The target is a glyoxalase from Actinomycetes. The site in question is a surface of β-strands and adjoining loops, with a mix of hydrophobic, polar and charged side chains.

Target sequence: MFKTVLTVVEDLAAAKAAWSAILGDPSTDSPYYVGWTDGDHEVGLTPVQDPADKGSVAYWHTSDIDAAMSGVVDAGGSRVKEPQDVGGGRLVAVVADPEGNRIGLIQDPA

Starting nanobody: QVQLVETGGGLVQPGGSLRLSCTASGFNDKKYYSTWYRQAPGKQRELVAVISRAAIPINYTDSVRGRFTISRDNTKNMVYLQMNSLKPEDTAVYYCNVDDTDSWGQGTQVTVSS

Numbering is sequential along each chain and follows no antibody scheme. All substitutions are in the binder, and each mutant is built on and compared with the best design so far. Every structure and binding outcome here is a prediction, not a measurement.

## Mutant 1: Y33T and R53A

What happens when two large side chains shrink? Binder Tyr33 in CDR1 packs against target Thr28 and Tyr33 and hydrogen-bonds to Ser30. Arg53 in CDR2 touches target Thr37 and bonds to the Gly39 backbone and, through its own backbone, to Glu42.

The mutant outperforms the start in silico, and both substitutions carry forward. Thr33 keeps the packing and Ala53 the backbone bond, while binder Ser52 gains a bond to target Glu42 and Lys31 a salt bridge to target Asp40. Less bulk may let these neighbors settle closer.

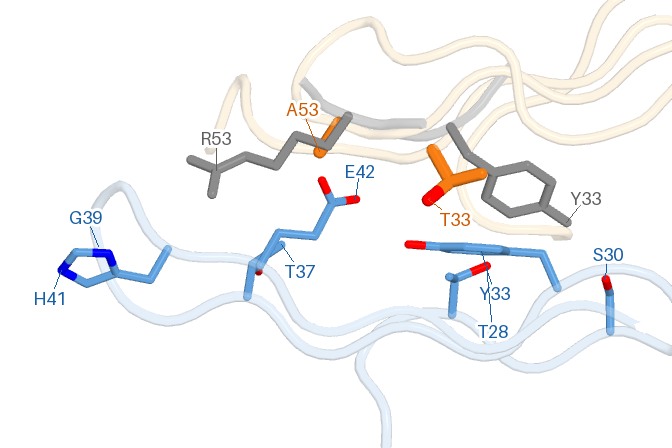
Y33T and R53A near target Thr28, Tyr33 and Glu42, with old side chains gray, new ones orange and target residues blue. Each close-up shows one of several predicted models, with close polar atoms joined by dashes; the description keeps to bonds found in a majority of the models.

## Mutant 2: S52E and D99N

Can an acid move from CDR3 to CDR2? Binder Ser52 hydrogen-bonds to target Glu42, while Asp99 only grazes target Ser27 and Thr28.

The mutant is a far poorer predicted binder, with no reliable placement on the target. Glu52 could be repelled by target Glu42, though Asn99 may contribute too.

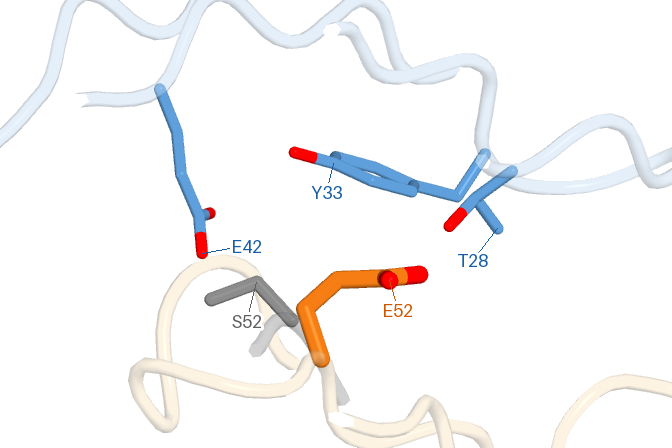
S52E with target Thr28, Tyr33 and Glu42.

## Mutant 3: T33L and D99P

Do nonpolar side chains suit these positions? Binder Thr33 rests against target Thr28 and Tyr33, and Asp99 lies just within reach of target Ser27 and Thr28.

This pair comes out behind in the prediction. Leu33 retains only target Tyr33, Pro99 skims Thr28, and binder Ile56 loses target Thr4. Leucine may fit less well, or proline may constrain CDR3.

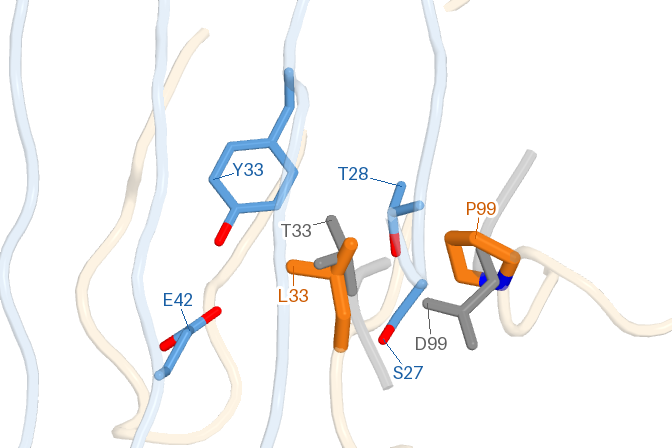
T33L and D99P near target Ser27, Thr28 and Tyr33.

## Mutant 4: I56G and N59D

How does CDR2 respond to losing a side chain and gaining a charge? Binder Ile56 packs against target Thr4, Leu6, Tyr59 and Val92, and Asn59 hydrogen-bonds to target Thr46 and Gln49.

The pair is computed to be strongly unfavorable, and no dependable pose emerges. Glycine cannot cover that largely hydrophobic patch and aspartate lacks asparagine's hydrogen-bond donor, so either could be responsible.

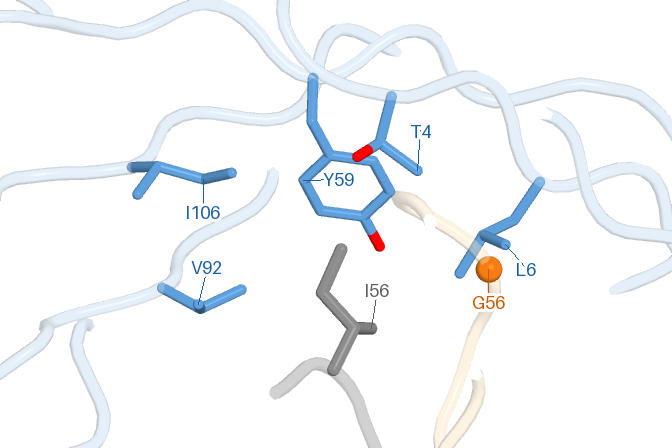
I56G, laid onto the earlier design's pose, with target Thr4, Leu6, Tyr59 and Val92.

## Mutant 5: K31Y and S52K

What if the lysine sits in CDR2 instead of CDR1? Binder Lys31 touches target Gly39 and forms a salt bridge with Asp40, while Ser52 bonds to target Glu42.

The mutant underperforms badly in silico, leaving its position on the target uncertain. Since glutamate at 52 accompanies a similar result, that spot may lack room for a long side chain of either charge, although neither is tested alone.

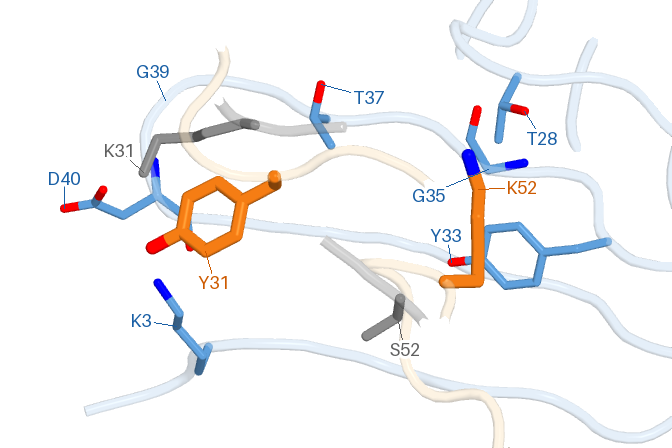
K31Y and S52K, laid onto the earlier design's pose, near target Tyr33, Gly39 and Asp40.

## Mutant 6: A53T and D99Q

What do two neutral polar side chains offer? Binder Ala53 bonds to target Glu42 through its backbone, and Asp99 brushes target Ser27 and Thr28.

The modelled interface deteriorates. Thr53 adds a bond to target Glu42 and Gln99 one to target Thr28, but binder Ala54 loses its backbone bond to Glu42. The new bonds may come at the expense of the loop's fit.

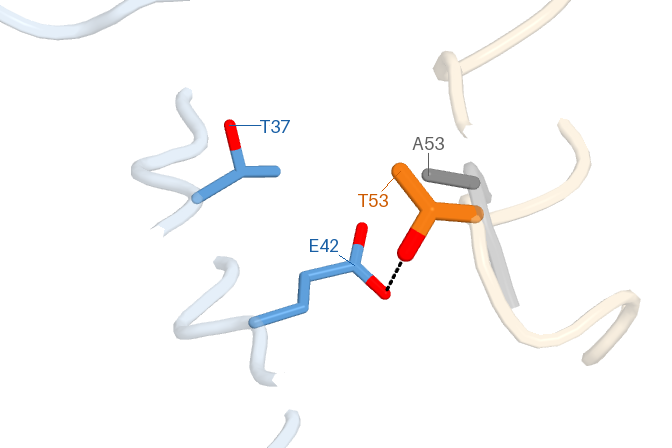
A53T beside target Thr37 and Glu42.

## Mutant 7: K31N and P57A

What follows from replacing a salt bridge partner and a proline? Binder Lys31 pairs with target Asp40, and Pro57 in CDR2 leans on target Val86.

The prediction is essentially unchanged, so neither substitution is kept. Asn31 bonds to target Lys3 and the His41 backbone. Ala57 switches to target Leu6 and Tyr33, while binder Ile58 loses target Tyr33 and Thr46. Gains and losses seem to cancel.

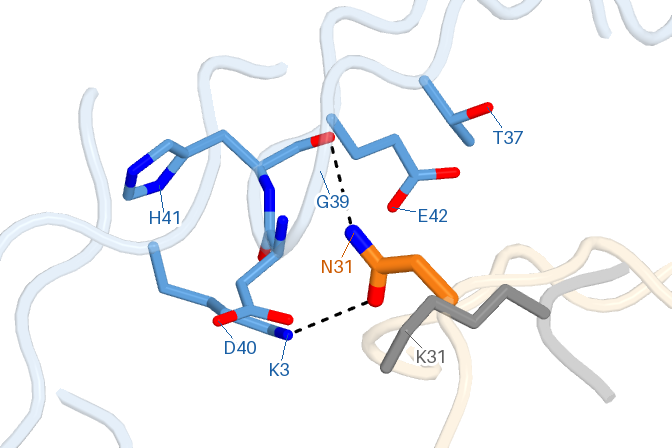
K31N near target Lys3, Asp40 and His41.

## Mutant 8: A55G and D100N

Do a methyl group and a charge matter here? Binder Ala55 in CDR2 packs against target Val86, and Asp100 in CDR3 against target Ser30.

The mutant comes out level in the prediction and is set aside. Gly55 has little contact with target Val86, while Asn100 bonds to the target Asp29 backbone, perhaps compensating.

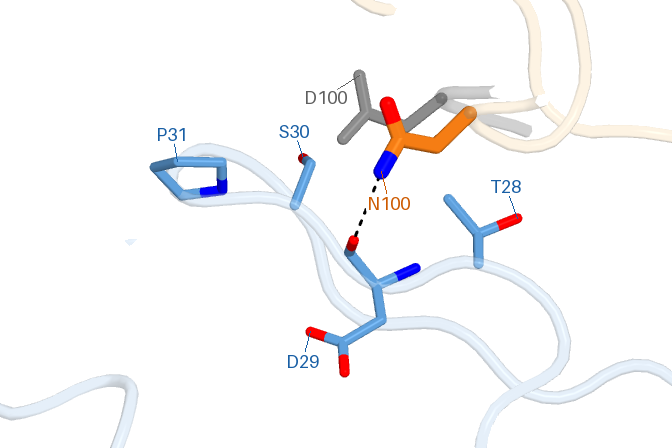
D100N beside target Asp29 and Ser30.

## Mutant 9: P57L and I58Q

What if a branched hydrophobic side chain moves back one position? Binder Pro57 touches target Val86, and Ile58 packs against target Tyr33 and Thr46.

The modelled interface improves, and both substitutions are kept. Leu57 takes over target Tyr33 and Thr46 and adds Leu6, leaving Gln58 only faintly touching Val86. Binder Ile56 gains target Ile106, and Ser52 trades its Glu42 bond for packing on target Tyr33. The loop appears to shift, with leucine probably filling a space that alanine only partly occupies.

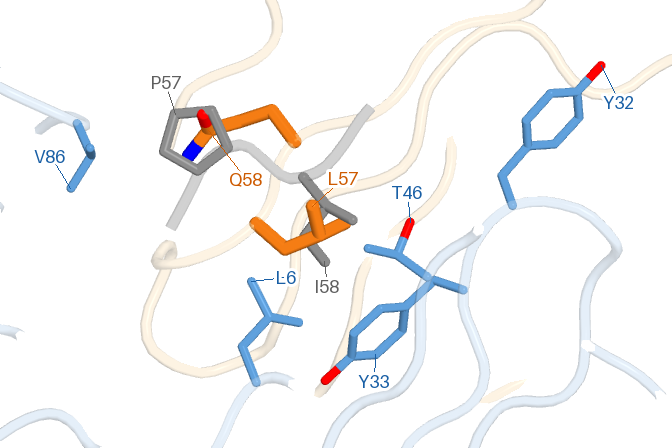
P57L and I58Q among target Leu6, Tyr33, Thr46 and Val86.

## Mutant 10: N59P and D99N

Can two hydrogen-bonding positions take different chemistry? Binder Asn59 now bonds to target Thr46, Gln49 and the Tyr32 backbone, and Asp99 to target Thr28.

The mutant falls far behind in the prediction. Pro59 merely packs against target Tyr32, and Asn99 makes only glancing contact. The lost hydrogen bonds, most of them at 59, are a likely cause.

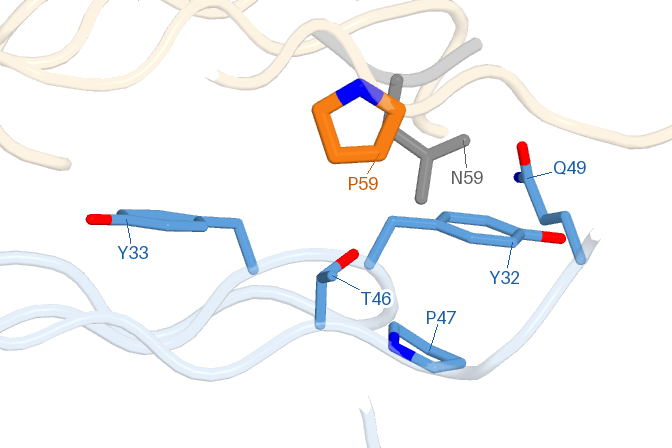
N59P with target Tyr32, Thr46 and Gln49.

## Mutant 11: K31S and A54S

How do two serines fare? Binder Lys31 now lies near the like charge of target Lys3. Ala54 in CDR2 touches that same lysine and bonds through its backbone to target Glu42 and Arg90.

This is a better predicted binder and becomes the best design so far. Ser31 bonds backbone to backbone with target Gly39, Ser54 adds a side-chain bond to target Glu42, and binder Asp99 reaches target Ser27 and Thr37. Reduced repulsion and the added bonds could both help.

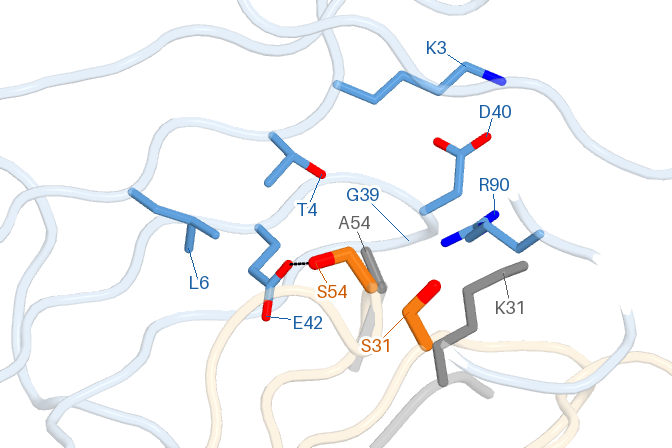
K31S and A54S near target Lys3, Gly39, Glu42 and Arg90.

## Mutant 12: S54R and L57I

What do an arginine and a leucine isomer do in CDR2? Binder Ser54 bonds to target Glu42 and Arg90, and Leu57 packs against target Leu6, Tyr33 and Thr46.

The modelled interface deteriorates sharply. Ile57 keeps the same partners, but Arg54 reaches the target Gly39 and Asp40 backbones and no longer bonds to Glu42. Binder Ser31 loses its Gly39 bond, so crowding by arginine is the likelier explanation.

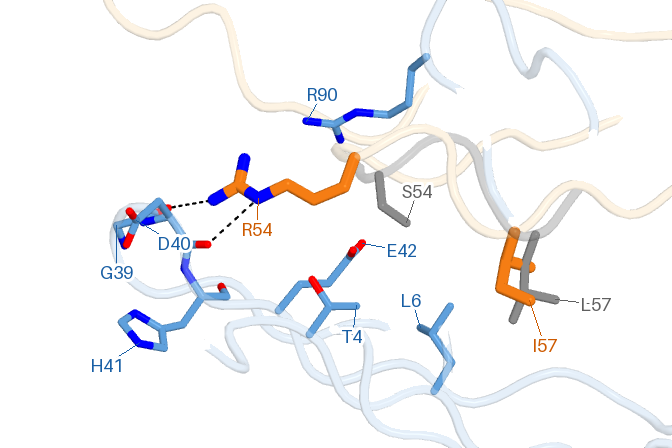
S54R and L57I with target Leu6, Gly39, Asp40, Glu42 and Arg90.

## Mutant 13: A55I and D100G

Can bulk be added to one loop and taken from another? Binder Ala55 touches target Val86, while Asp100 rests on target Thr28 and bonds to the Asp29 backbone.

The result is a much poorer predicted binder. Ile55 finds no partner beyond target Val86, Gly100 gives up both contacts, and binder Ser31 and Asp99 lose their bonds. Glycine may loosen CDR3, or isoleucine may displace CDR2.

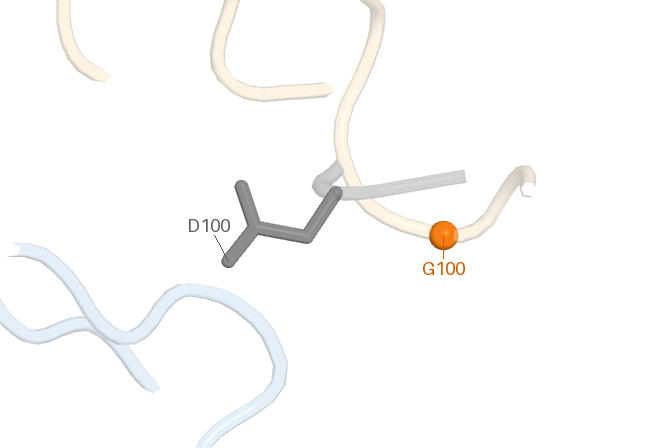
D100G, with the old binder laid onto the new pose and no target residue close enough to be drawn.

## Mutant 14: L57E and D99L

What if a leucine and an acid trade places? Binder Leu57 sits against target Leu6, Tyr33 and Thr46, while Asp99 touches target Ser27 and bonds to Thr37.

The exchange is computed to be highly unfavorable. Glu57 bonds to target Thr46 but puts a charge beside Leu6 and Tyr33, probably at the cost of shedding water. Leu99 cannot bond to target Thr37, and binder Ile56 loses target Leu6.

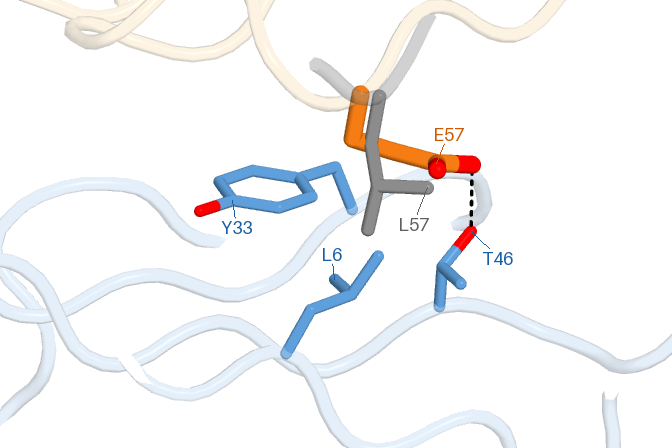
L57E against target Leu6, Tyr33 and Thr46.

## Mutant 15: S31L and D99E

Is there room for longer side chains in CDR1 and CDR3? Binder Ser31 shares a backbone bond with target Gly39, and Asp99 contacts target Ser27 and Thr37.

The mutant performs about the same in silico and is not adopted. Leu31 packs against target Asp40 instead, and Glu99 bonds to both target Ser27 and Thr37. Glutamate seems able to do aspartate's job.

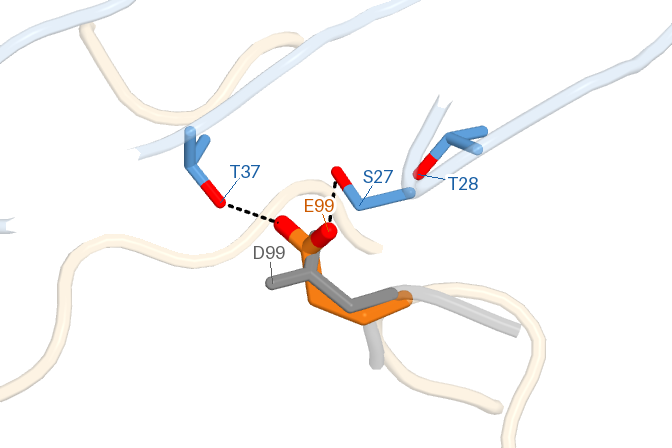
D99E with target Ser27, Thr28 and Thr37.

## Mutant 16: K30Y and D99A

What happens when two charges are removed? Binder Lys30 in CDR1 hardly reaches target Gly39, whereas Asp99 bonds to target Thr37.

The mutant underperforms in silico. Tyr30 finds no stable partner, Ala99 only skims target Ser27, and binder Ser31 and Ile56 lose target Gly39 and Leu6, respectively. The missing acid at 99 is a plausible cause.

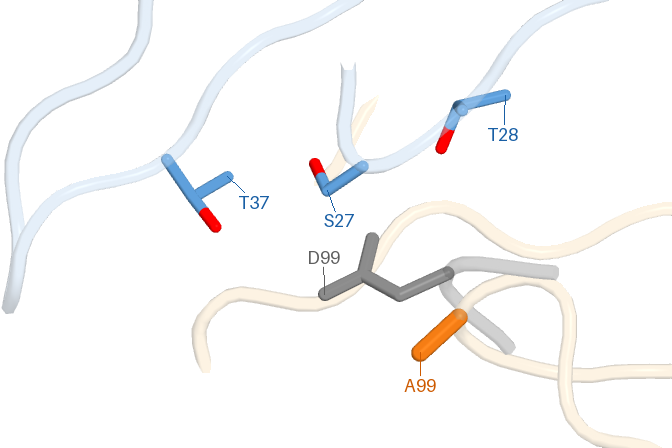
D99A near target Ser27, Thr28 and Thr37.

## Mutant 17: K30F and N59I

Can hydrophobic side chains stand in for polar ones? Binder Lys30 lies at the fringe near target Gly39, and Asn59 bonds to target Tyr32, Thr46 and Gln49.

This pair comes out well behind in the prediction. Phe30 makes no lasting contact, and Ile59 packs against target Tyr32 and Tyr33 without hydrogen bonds. As with proline, packing apparently cannot replace the amide's network.

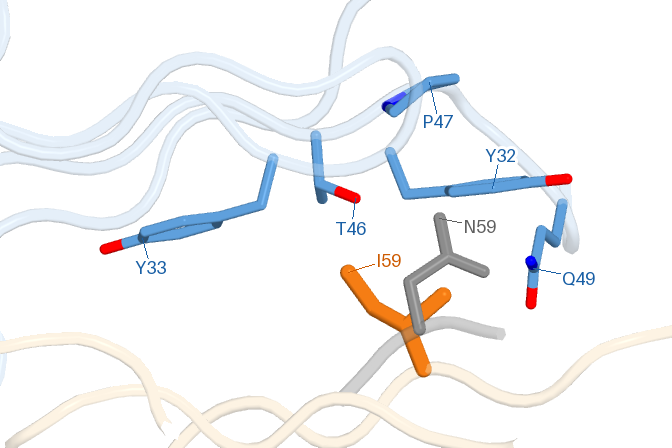
N59I among target Tyr32, Tyr33, Thr46 and Gln49.

## Mutant 18: S31D and I56Y

How do an acid in CDR1 and an aromatic ring in CDR2 fare? Binder Ser31 bonds to the target Gly39 backbone, and Ile56 nestles among target Leu6, Tyr59, Val92 and Ile106.

The mutant is a far poorer predicted binder. Asp31 forms salt bridges with target Lys3 and Arg90, but Tyr56 leaves the hydrophobic pocket for target Val86 and Arg90. The ring is probably too large to fit.

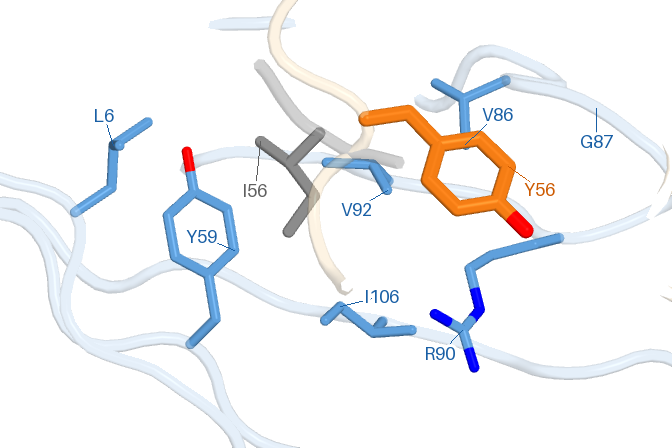
I56Y with target Leu6, Tyr59, Val86, Arg90, Val92 and Ile106.

## What the target wants

The best design overall is mutant 11, carrying K31S, Y33T, R53A, A54S, P57L and I58Q. It far outperforms the start in silico, though confidence in its modelled interface is only moderate.

Final nanobody: QVQLVETGGGLVQPGGSLRLSCTASGFNDKSYTSTWYRQAPGKQRELVAVISASAILQNYTDSVRGRFTISRDNTKNMVYLQMNSLKPEDTAVYYCNVDDTDSWGQGTQVTVSS

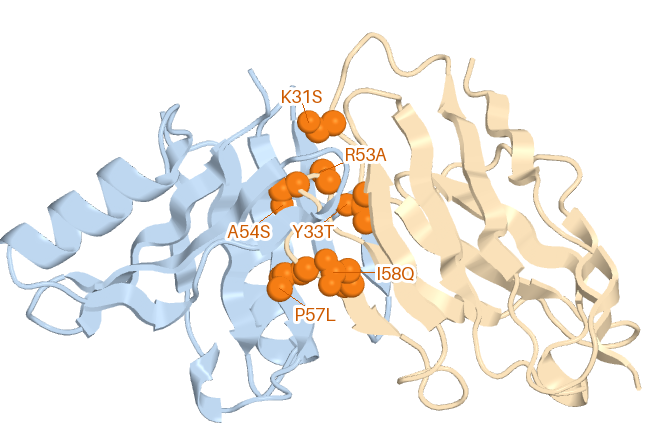
The whole final complex, with the target pale blue, the binder pale orange and side chains that differ from the start as orange spheres.

Because substitutions come in pairs, each position's role is an inference. The predictions favor an interface carried by CDR2: isoleucine at 56 in the pocket of target Leu6, Tyr59, Val92 and Ile106, leucine at 57 against target Leu6, Tyr33 and Thr46, and asparagine at 59 bonding to target Tyr32, Thr46 and Gln49. They favor small residues at binder positions 52 to 55, with Ala53 and Ser54 bonding to target Glu42.

Around this core, the predictions favor binder Thr33 against target Thr28 and Tyr33, an acid at 99 near target Ser27 and Thr37, and aspartate or asparagine at 100 to reach the target Asp29 backbone. Binder position 31 is more tolerant, accepting serine or leucine.

They argue against long charged side chains at 52, 54 or 57, glycine or tyrosine at 56, replacing Asn59, and removing the acid at 99. Extra hydrogen bonds or salt bridges are not expected to help when they come with a disturbed CDR2 fit.